User: The target is a DUF4926 domain-containing protein from Planctomycetota, and the binder is an antibody Fv, numbered sequentially along each chain.
Target sequence: MTPERIEQLKREYTGRRVLVDESRPELARLAGTPGRVVTVNFNGNALVQFEGRDASWHEIDPAYLKLEPSP
Starting VH and VL: VH: EVQLQQSGAELVKPGASVKISCKASGYTFTSGKMNWVKQSRGKSLEWIGYIDPGKGTTNYNQRFKGKATLTVDKSSSTAYIQLNSLTSEDSAVYYCARNGLGNMSVMAYWGQGTSVTVSS VL: DIVMTQTTSSLSASLGDRVTISCRASQDVDVDFNWYQQKPDGTVKLLLYYVKQLQSGVPSRFSGSGSGTDYSLTISNLEPEDIATYYCQQQNSYPWTFGGGTKLEIK

Predicted complex (target, then binder):
Amino acid sequence: MTPERIEQLKREYTGRRVLVDESRPELARLAGTPGRVVTVNFNGNALVQFEGRDASWHEIDPAYLKLEPSP
Amino acid sequence: EVQLQQSGAELVKPGASVKISCKASGYTFTSGKMNWVKQSRGKSLEWIGYIDPGKGTTNYNQRFKGKATLTVDKSSSTAYIQLNSLTSEDSAVYYCARNGLGNMSVMAYWGQGTSVTVSS
Amino acid sequence: DIVMTQTTSSLSASLGDRVTISCRASQDVDVDFNWYQQKPDGTVKLLLYYVKQLQSGVPSRFSGSGSGTDYSLTISNLEPEDIATYYCQQQNSYPWTFGGGTKLEIK
């Protein structure tokens, strides 16, 4: 992935509130739980911290994320 | 639990080849990339490359192209590294290291290492 | 290749101490920065990933910080099991590269 594309993804996703795409079975356990995108890594994947007890960052392809609208 | 069990130590002559195995258990073998890392005595770790066991695709550190060949056997959940045309510079400990669960790109789980000694 | 530099190759400390291990990258590696622990028997474990995220099973006395090119690992309340060599590593750009290591000894 090019540095320009990664920078674009960082601008689009960083700080945004997201839900996982529930149509993806591998993400089903996270469905319905909002998260926040901390940043985007070298692979162009979002590092997402989900609300709840788990402070760990989850690496998720942005194609599987739904951005919540800005207030 | 994720476990990576590597084959035993190798003592080999210069010019020979060696093949090291890394048997995986405790996860779906095709769900994460398998990395290989070299450590020469008294030196740092060097990333050799990875193999994607699902796709069979590889990504090599340029320094190891032609020296190392990464393969997998899905039926036995085993990854392999073959080292060719061995010299004393190939004497090292070789580790397999799997990416983390849940699409994690970081080398989260490591084998115990395999010592290779190349001596004349 | 991105060069990872750990200028302190060996560090001696007492039990209960707080120690800080530094690592500098030759260019910005952003969050794509990890720490590994290698015990004297050769066992390697991921310690911290994405700068400051603790791997499962790692005690909270380990913490990470840094950004850009300057990163550090802090061990609070040093314990005997912390005798190891600590390696930084980047995955911002291929090939992945490691620092030279910092060997921690208890005096």
């Amino acid at each position: 992935m090019t540095p320009e594309r990664i920078e674009q993804l960082k601008r689009e996703y960083t700080g945004r509130r997201v839900l996982v795409d529930e149509s993806r079975p591998e993400l089903a356990r996270l469905a319905g739980t909002p998260g926040r995108v901390v940043t985007v890594n070298f692979n162009g994947n979002a590092l997402v911290q989900f609300e709840g007890r788990d402070a760990s960052w989850h690496e998720i392809d942005p194609a599987y994320l739904k951005l919540e609208p800005s207030p | 639990e994720v476990q990576l069990q590597q084959s035993g130590a190798e003592l080999v002559k210069p010019g020979a080849s060696v093949k090291i195995s890394c048997k995986a258990s405790g996860y779906t073998f095709t769900s994460g990339k398998m990395n290989w890392v070299k450590q020469s005595r008294g030196k740092s770790l060097e990333w050799i490359g990875y193999i994607d066991p699902g796709k069979g695709t590889t990504n090599y550190n340029q320094r190891f192209k032609g020296k190392a060949t990464l393969t997998v056997d899905k039926s036995s959940s085993t990854a392999y590294i073959q080292l060719n045309s061995l010299t004393s510079e190939d004497s090292a400990v070789y580790y397999c290291a799997r990416n983390g669960l849940g699409n994690m790109s970081v080398m989260a789980y490591w084998g115990q290492g395999t010592s290779v000694t190349v001596s004349s | 290749d991105i060069v990872m530099t750990q200028t302190t190759s060996s560090l001696s400390a007492s039990l209960g101490d707080r120690v800080t291990i530094s690592c500098r990258a030759s260019q910005d590696v952003d969050v794509d920065f990890n720490w590994y622990q290698q015990k004297p028997d050769g066992t390697v474990k991921l310690l911290l990933y994405y700068v400051k995220q603790l791997q499962s099973g790692v005690p909270s006395r380990f913490s990470g910080s840094g950004s850009g090119t300057d990163y550090s690992l802090t061990i609070s309340n040093l314990e005997p099991e912390d005798i190891a060599t600590y390696y930084c590593q980047q995955q911002n750009s291929y090939p992945w590269t490691f620092g030279g290591g910092t060997k921690l000894e208890i005096k």
What does Y50L, in CDR-L2 of VL, do?

Expert: Every complex and every outcome here is computed, by modelling the interfaces and scoring them, and none is measured. In the starting design, Y50 hydrogen-bonds to the target's N41 and E59 and rests against its L47 and W57. With Y50L, predicted binding is sharply reduced, so the start remains the running best. The model gives leucine no dependable placement. A likely reason is that leucine is greasy but cannot hydrogen-bond through its side chain.

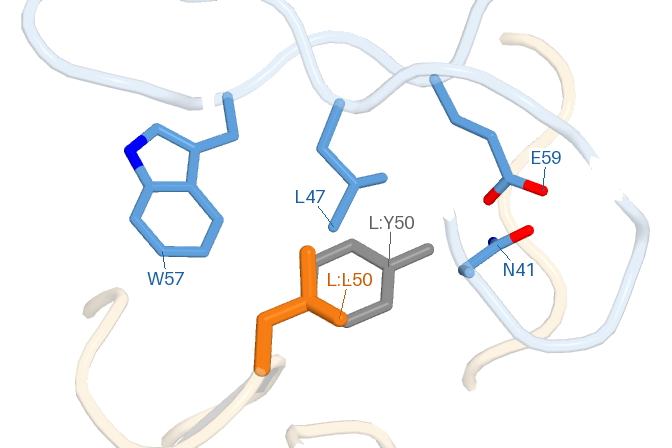
Y50L in VL: old side chain gray, new one orange, and target residues N41, L47, W57 and E59 blue. Throughout, dashed lines are the polar contacts of just the one model drawn; the text counts only contacts that most of the models share.

User: What about a mutant pairing D32N, in CDR-L1 of VL, with Y50N?

Expert: D32 sits against the target's F42, while Y50 makes the contacts just described. The pair is expected to reduce affinity greatly, and the start stays in place. Neither asparagine is placed reliably. Asparagine is polar but small and has no ring, which may leave L47 and W57 poorly covered. The two replacements came together, so the loss can't be pinned on either.

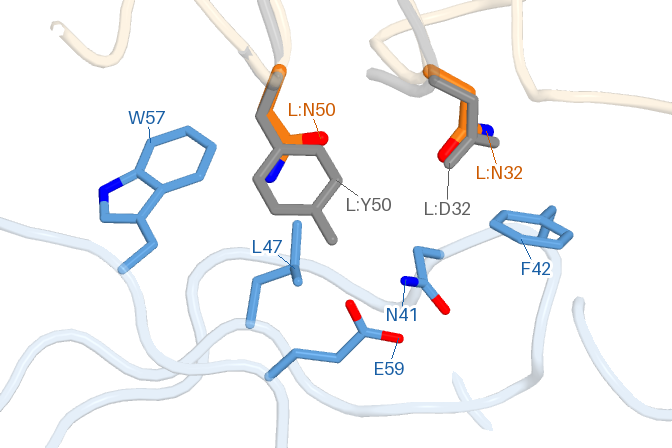
Y50N and D32N in VL, with target residues N41, F42, L47, W57 and E59.

User: Next, M104V in CDR-H3 of VH together with D32E in VL?

Expert: M104 only grazes the target's E59, and D32 lies on F42. This mutant ranks lower, by a plain margin, and is not kept. Neither new side chain has a trustworthy position, so the contacts don't explain the result or separate the two replacements.

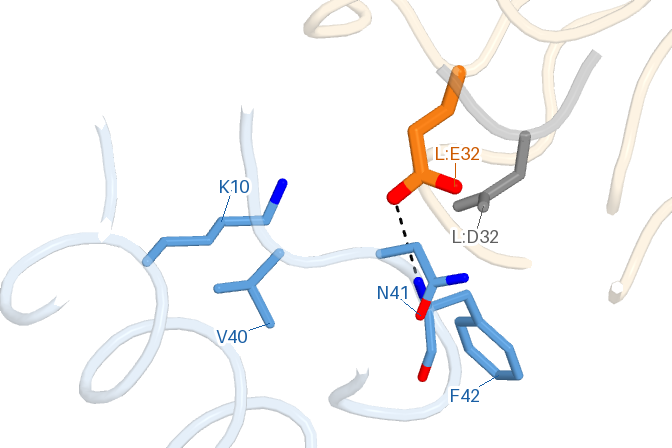
D32E in VL, near target residues K10, V40, N41 and F42.

User: And G102D with M104P, both in CDR-H3 of VH?

Expert: Both old residues have only marginal contact with the target's E59. The predicted effect is positive, clearly so, and the pair is carried forward as the running best. D102 now forms a salt bridge with the target's R29, lies against H58 and pairs backbone to backbone with E59, while P104 packs against E59. Opposite charges meeting at R29 may help, but the share owed to each replacement is unknown.

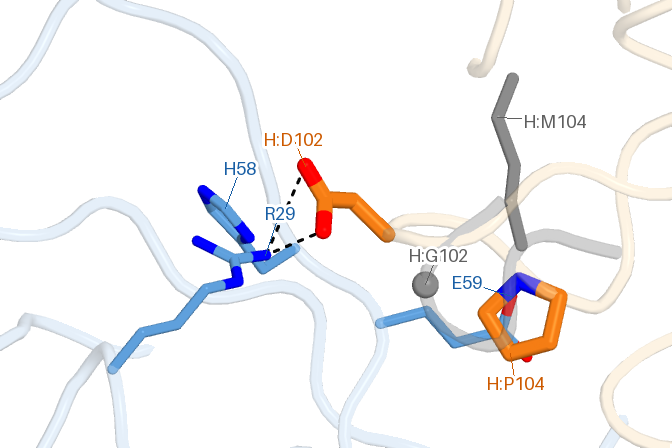
G102D and M104P in VH, with target residues R29, H58 and E59.

User: On that background, how does S105E in CDR-H3 of VH fare alongside Q53T in CDR-L2 of VL?

Expert: S105 touches F42 and hydrogen-bonds to N43 and E59 of the target, with its backbone also bonding to E59. Q53 hydrogen-bonds to the backbone of W57 and packs on that residue. Predicted binding is reduced by a wide margin, so the running best is unchanged. Neither new residue is placed with any certainty. Glutamate would put a negative charge near the target's own E59, a plausible cause of trouble, though Q53T may contribute.

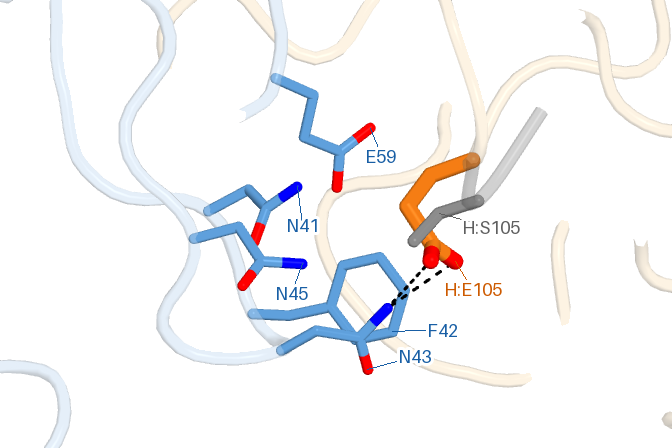
S105E in VH, with target residues N41, F42, N43, N45 and E59.

User: Does S105E behave differently when paired with D102E, also in VH?

Expert: D102 holds the R29 salt bridge, the H58 contact and the backbone pairing with E59; S105 has the contacts listed above. Again the mutant ranks far lower and is dropped. The model can't settle either glutamate. S105E is common to both failed pairs, which fits repulsion from E59, but no mutant tests it alone.

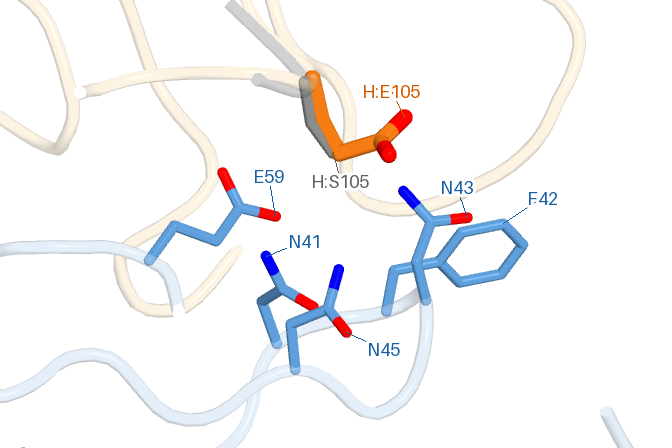
S105E in VH, seen in the mutant that also carries D102E, with target residues N41, F42, N43, N45 and E59.

User: What follows from Q91M, in CDR-L3 of VL?

Expert: Q91 packs against the target's F42. Q91M is expected to enhance affinity, a clear gain, and it joins the running best. Yet M91 meets F42 more lightly than Q91 did, and K52 of VL loses its packing on W57. The listed contacts therefore don't account for the improvement.

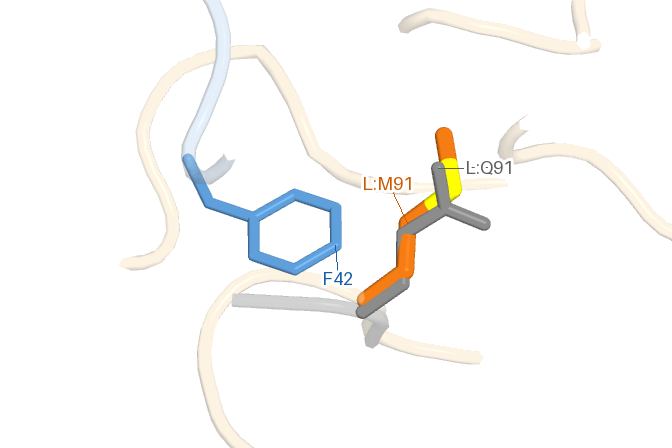
Q91M in VL, beside target residue F42.

User: And D102Q in VH combined with D32N in VL?

Expert: D102 has its salt bridge to R29, contacts with H58, including a hydrogen bond, and backbone pairing with E59. D32 packs on F42 and hydrogen-bonds to that residue's backbone. Predicted binding is greatly improved, and both replacements are carried forward. Q102 gives up the salt bridge but hydrogen-bonds to S56 and to the backbone of W57, keeping its H58 packing and E59 pairing. N32 repeats the contacts of D32. A neutral amide able to form those new bonds may suit this spot better than a charge, though the pair was tried together.

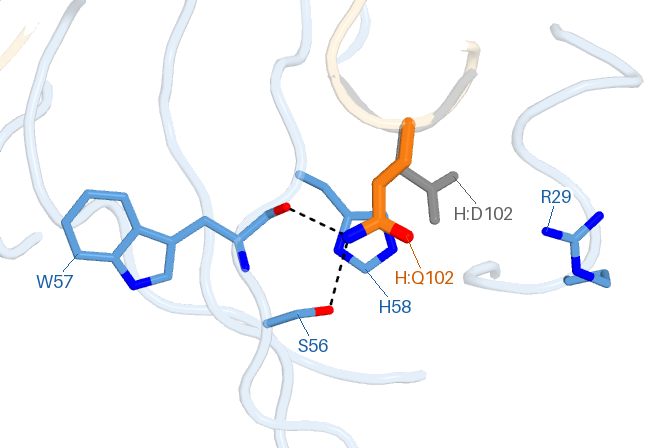
D102Q in VH, with target residues R29, S56, W57 and H58.

User: How does Y50M with Q53P, both in CDR-L2 of VL, compare?

Expert: In the running best, Y50 bonds to N41 and E59 and packs on N41, L47 and W57, while Q53 holds W57 through its backbone and by packing. The predicted effect is strongly negative, and neither replacement is kept. Both new residues lack a dependable pose. Methionine and proline side chains offer no hydrogen-bond donor to replace those of tyrosine and glutamine, a possible cause, but the two can't be judged separately.

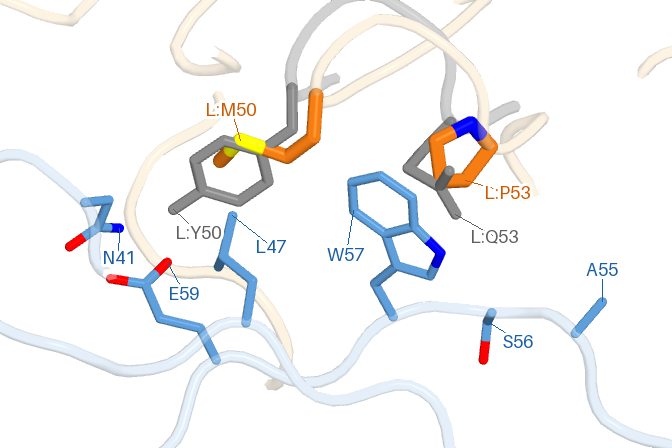
Y50M and Q53P in VL, with target residues N41, L47, A55, S56, W57 and E59.

User: What of P104T in VH with Y50N in VL?

Expert: P104 packs on the target's E59, and Y50 has the polar and packing contacts already given. This mutant ranks far lower, leaving the running best as it was. Neither threonine nor asparagine is modelled in a position worth reading. Y50N once more swaps a large aromatic residue for a small polar one, which may matter, but P104T could share the blame.

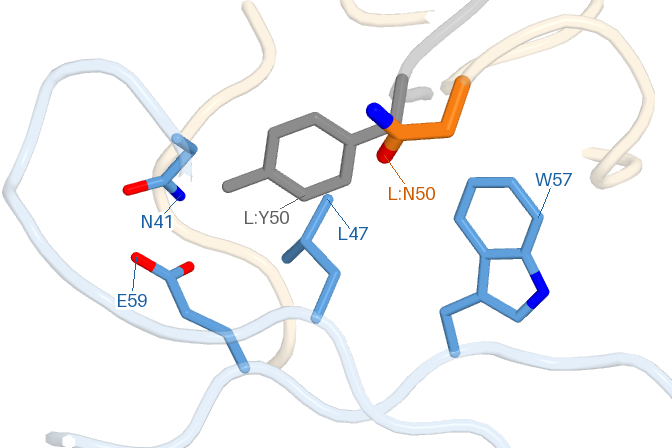
Y50N in VL, with target residues N41, L47, W57 and E59.

User: And P104L in VH with Q53E in VL?

Expert: P104 lies on E59; Q53 packs on W57 and hydrogen-bonds to its backbone. Affinity is expected to drop severely, so the pair is rejected. Here the new contacts are visible: L104 still packs on E59 and gains a backbone hydrogen bond to it, and E53 still bonds to and packs on W57. What disappears is the hydrogen bond from N103 of VH to the backbone of W57. That loss may contribute, but it hardly explains so large a fall.

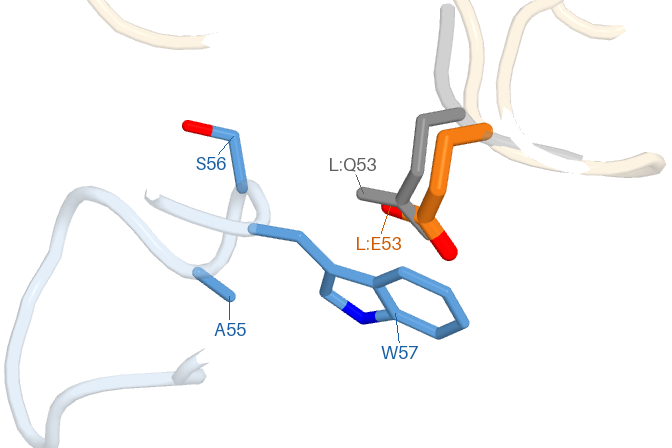
Q53E in VL, with target residues A55, S56 and W57.

User: Then N103H in CDR-H3 of VH, with Y94W in CDR-L3 of VL?

Expert: N103 hydrogen-bonds to the backbone of the target's W57, and Y94 packs on F42. Predicted binding is much reduced, and the running best stands. H103 only brushes W57 and E59, whereas W94 keeps the F42 contact. S105 gains a bond to N43 and M91 packs on F42, but Y50 no longer packs on N41. Losing the N103 bond is one likely cost, though Y94W isn't cleared.

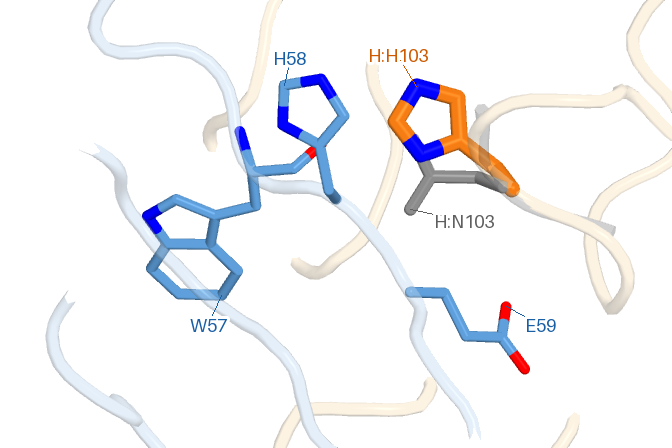
N103H in VH, with target residues W57, H58 and E59.

User: Would Q53N with P95Q, in CDR-L2 and CDR-L3 of VL, change the ranking?

Expert: Q53 makes its two W57 contacts; P95 has no steady contact with the target. Predicted binding is essentially unchanged, and the pair is not adopted. N53 preserves both W57 contacts, as its shorter side chain carries the same amide group, and Q95 adds no steady contact. Elsewhere, S105 and W96 stop packing on F42 and Y50 on N41, while S105 bonds to N43, K52 packs on W57 and Y94 bonds to the backbone of M1.

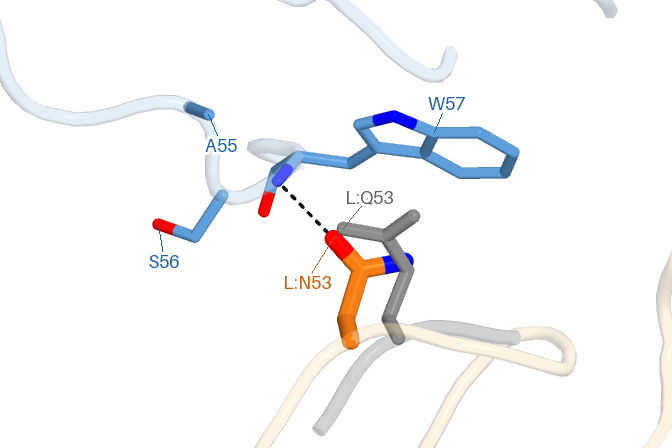
Q53N in VL, seen in the mutant that also carries P95Q, with target residues A55, S56 and W57.

User: What does Y50V alone do in VL?

Expert: Y50 bonds to the target's N41 and E59 and packs on N41, L47 and W57. The mutant ranks far lower and is discarded. V50 has no reliable placement. Valine is small and nonpolar, so it probably can't supply either the polar contacts or the broad packing.

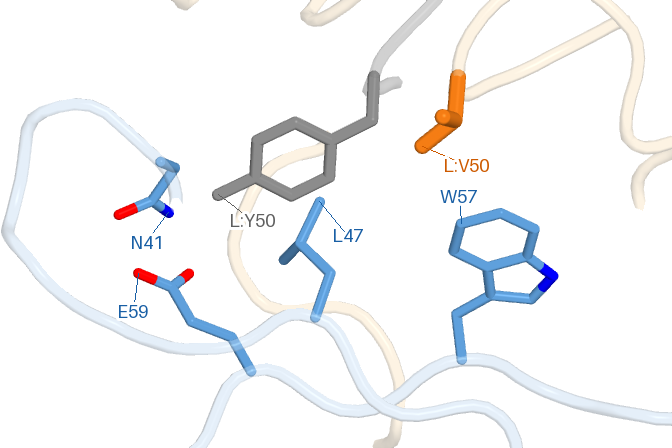
Y50V in VL, with target residues N41, L47, W57 and E59.

User: And S105G in VH with Y50F in VL?

Expert: S105 packs on F42 and bonds to E59 through both side chain and backbone; Y50 is as before. Predicted binding is again sharply reduced, with no change to the running best. Neither new residue is placed dependably. Phenylalanine keeps the ring but lacks the hydroxyl, and glycine has no side chain to offer, so either could be costly.

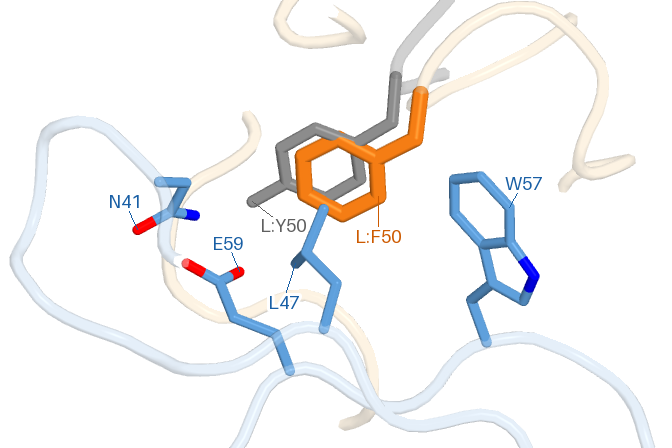
Y50F in VL, with target residues N41, L47, W57 and E59.

User: How about N92Y, in CDR-L3 of VL?

Expert: N92 has only slight contact with the target's F42. N92Y is expected to reduce affinity heavily, and it is not kept. Y92 touches F42 no more firmly. Around it, S105 loses its packing on F42, V31 its packing on T39, and N32 its bond to the F42 backbone, while S105 gains a bond to N43. The bulkier side chain may disturb its neighbours.

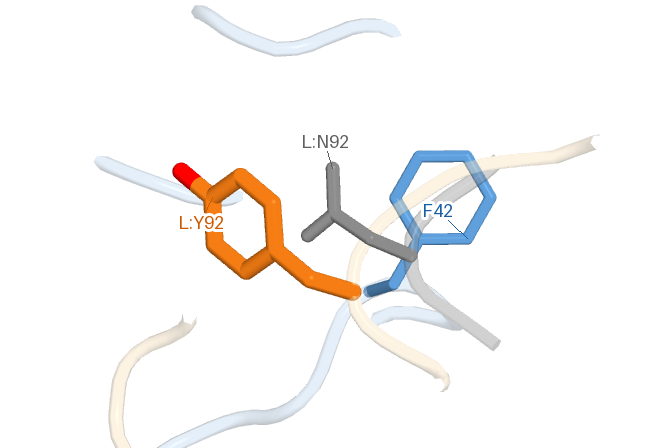
N92Y in VL, beside target residue F42.

User: What does Q53N do on its own?

Expert: Q53 packs on W57 and bonds to its backbone. Predicted binding is about the same, so the running best keeps Q53. N53 reproduces both contacts, and K52 regains packing on W57. The shared amide probably explains the tolerance.

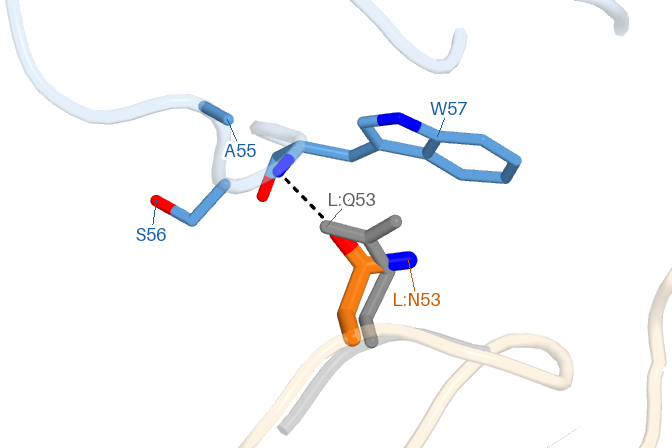
Q53N in VL, without other replacements, with target residues A55, S56 and W57.

User: And Q53N with N32D, both in VL?

Expert: N32 packs on F42 and bonds to its backbone, and Q53 holds W57. The ranking barely moves, and neither replacement is adopted. D32 packs on N41 and F42 but loses the backbone bond; N53 keeps its W57 contacts, and K52 packs there too. Since Q53N alone is also neutral, aspartate and asparagine appear nearly interchangeable at position 32.

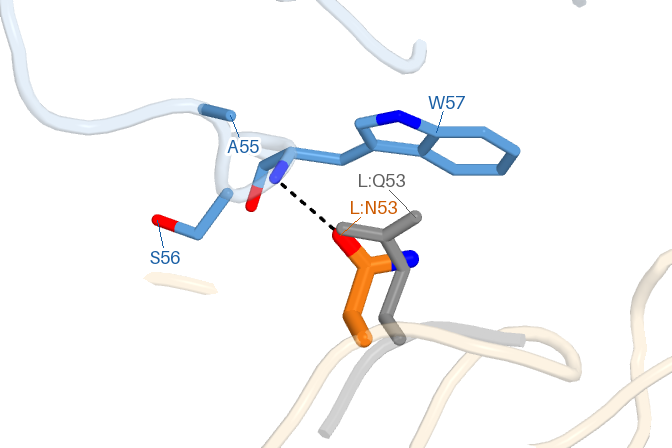
Q53N in VL, seen in the mutant that also carries N32D, with target residues A55, S56 and W57.

User: Which design is best overall, and how does it differ from the start?

Expert: The best is the running best set by D102Q with D32N, predicted to bind far better than the start. It carries G102Q and M104P in VH, and D32N and Q91M in VL.
Final VH and VL: VH: EVQLQQSGAELVKPGASVKISCKASGYTFTSGKMNWVKQSRGKSLEWIGYIDPGKGTTNYNQRFKGKATLTVDKSSSTAYIQLNSLTSEDSAVYYCARNGLQNPSVMAYWGQGTSVTVSS VL: DIVMTQTTSSLSASLGDRVTISCRASQDVDVNFNWYQQKPDGTVKLLLYYVKQLQSGVPSRFSGSGSGTDYSLTISNLEPEDIATYYCQQMNSYPWTFGGGTKLEIK

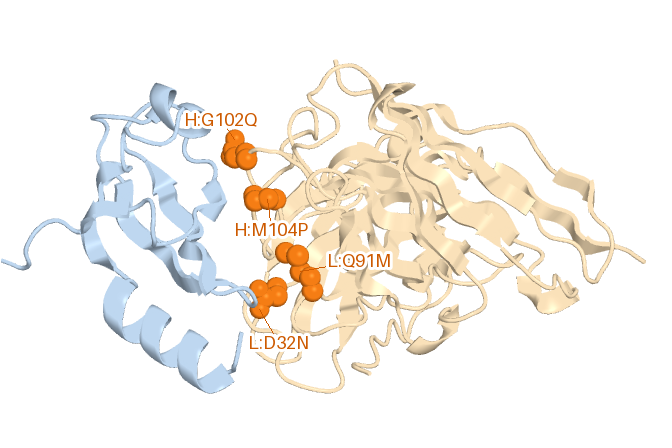
The whole final complex, target pale blue and binder pale orange, with the side chains that differ from the start as orange spheres.

User: So what does this target want from a binder?

Expert: The predictions favor keeping Y50 of VL above all. L and V fail there alone, and N, M and F fail in pairs, which suggests a need for both an aromatic ring and a hydroxyl facing N41, L47, W57 and E59.

Near W57, position 53 of VL wants a side-chain amide: Q and N do equally well, while T, P and E appear only in failed pairs. In CDR-H3, Q102 looks best for reaching S56 and W57, and N103 is worth keeping for its bond to W57, though N103H was tested only with Y94W. P104 is favored over T and L, again only from pairs. S105 suits the space by F42 and E59; glutamate there is best avoided, since it would add negative charge near E59, and glycine is doubtful.

Around F42, position 32 accepts D or N, M91 is favored for reasons the contacts don't show, and a bulky residue at 92 should be avoided. D30 against K10, V31 on T39 and W96 on F42 were never varied, so their importance is only inferred from their contacts.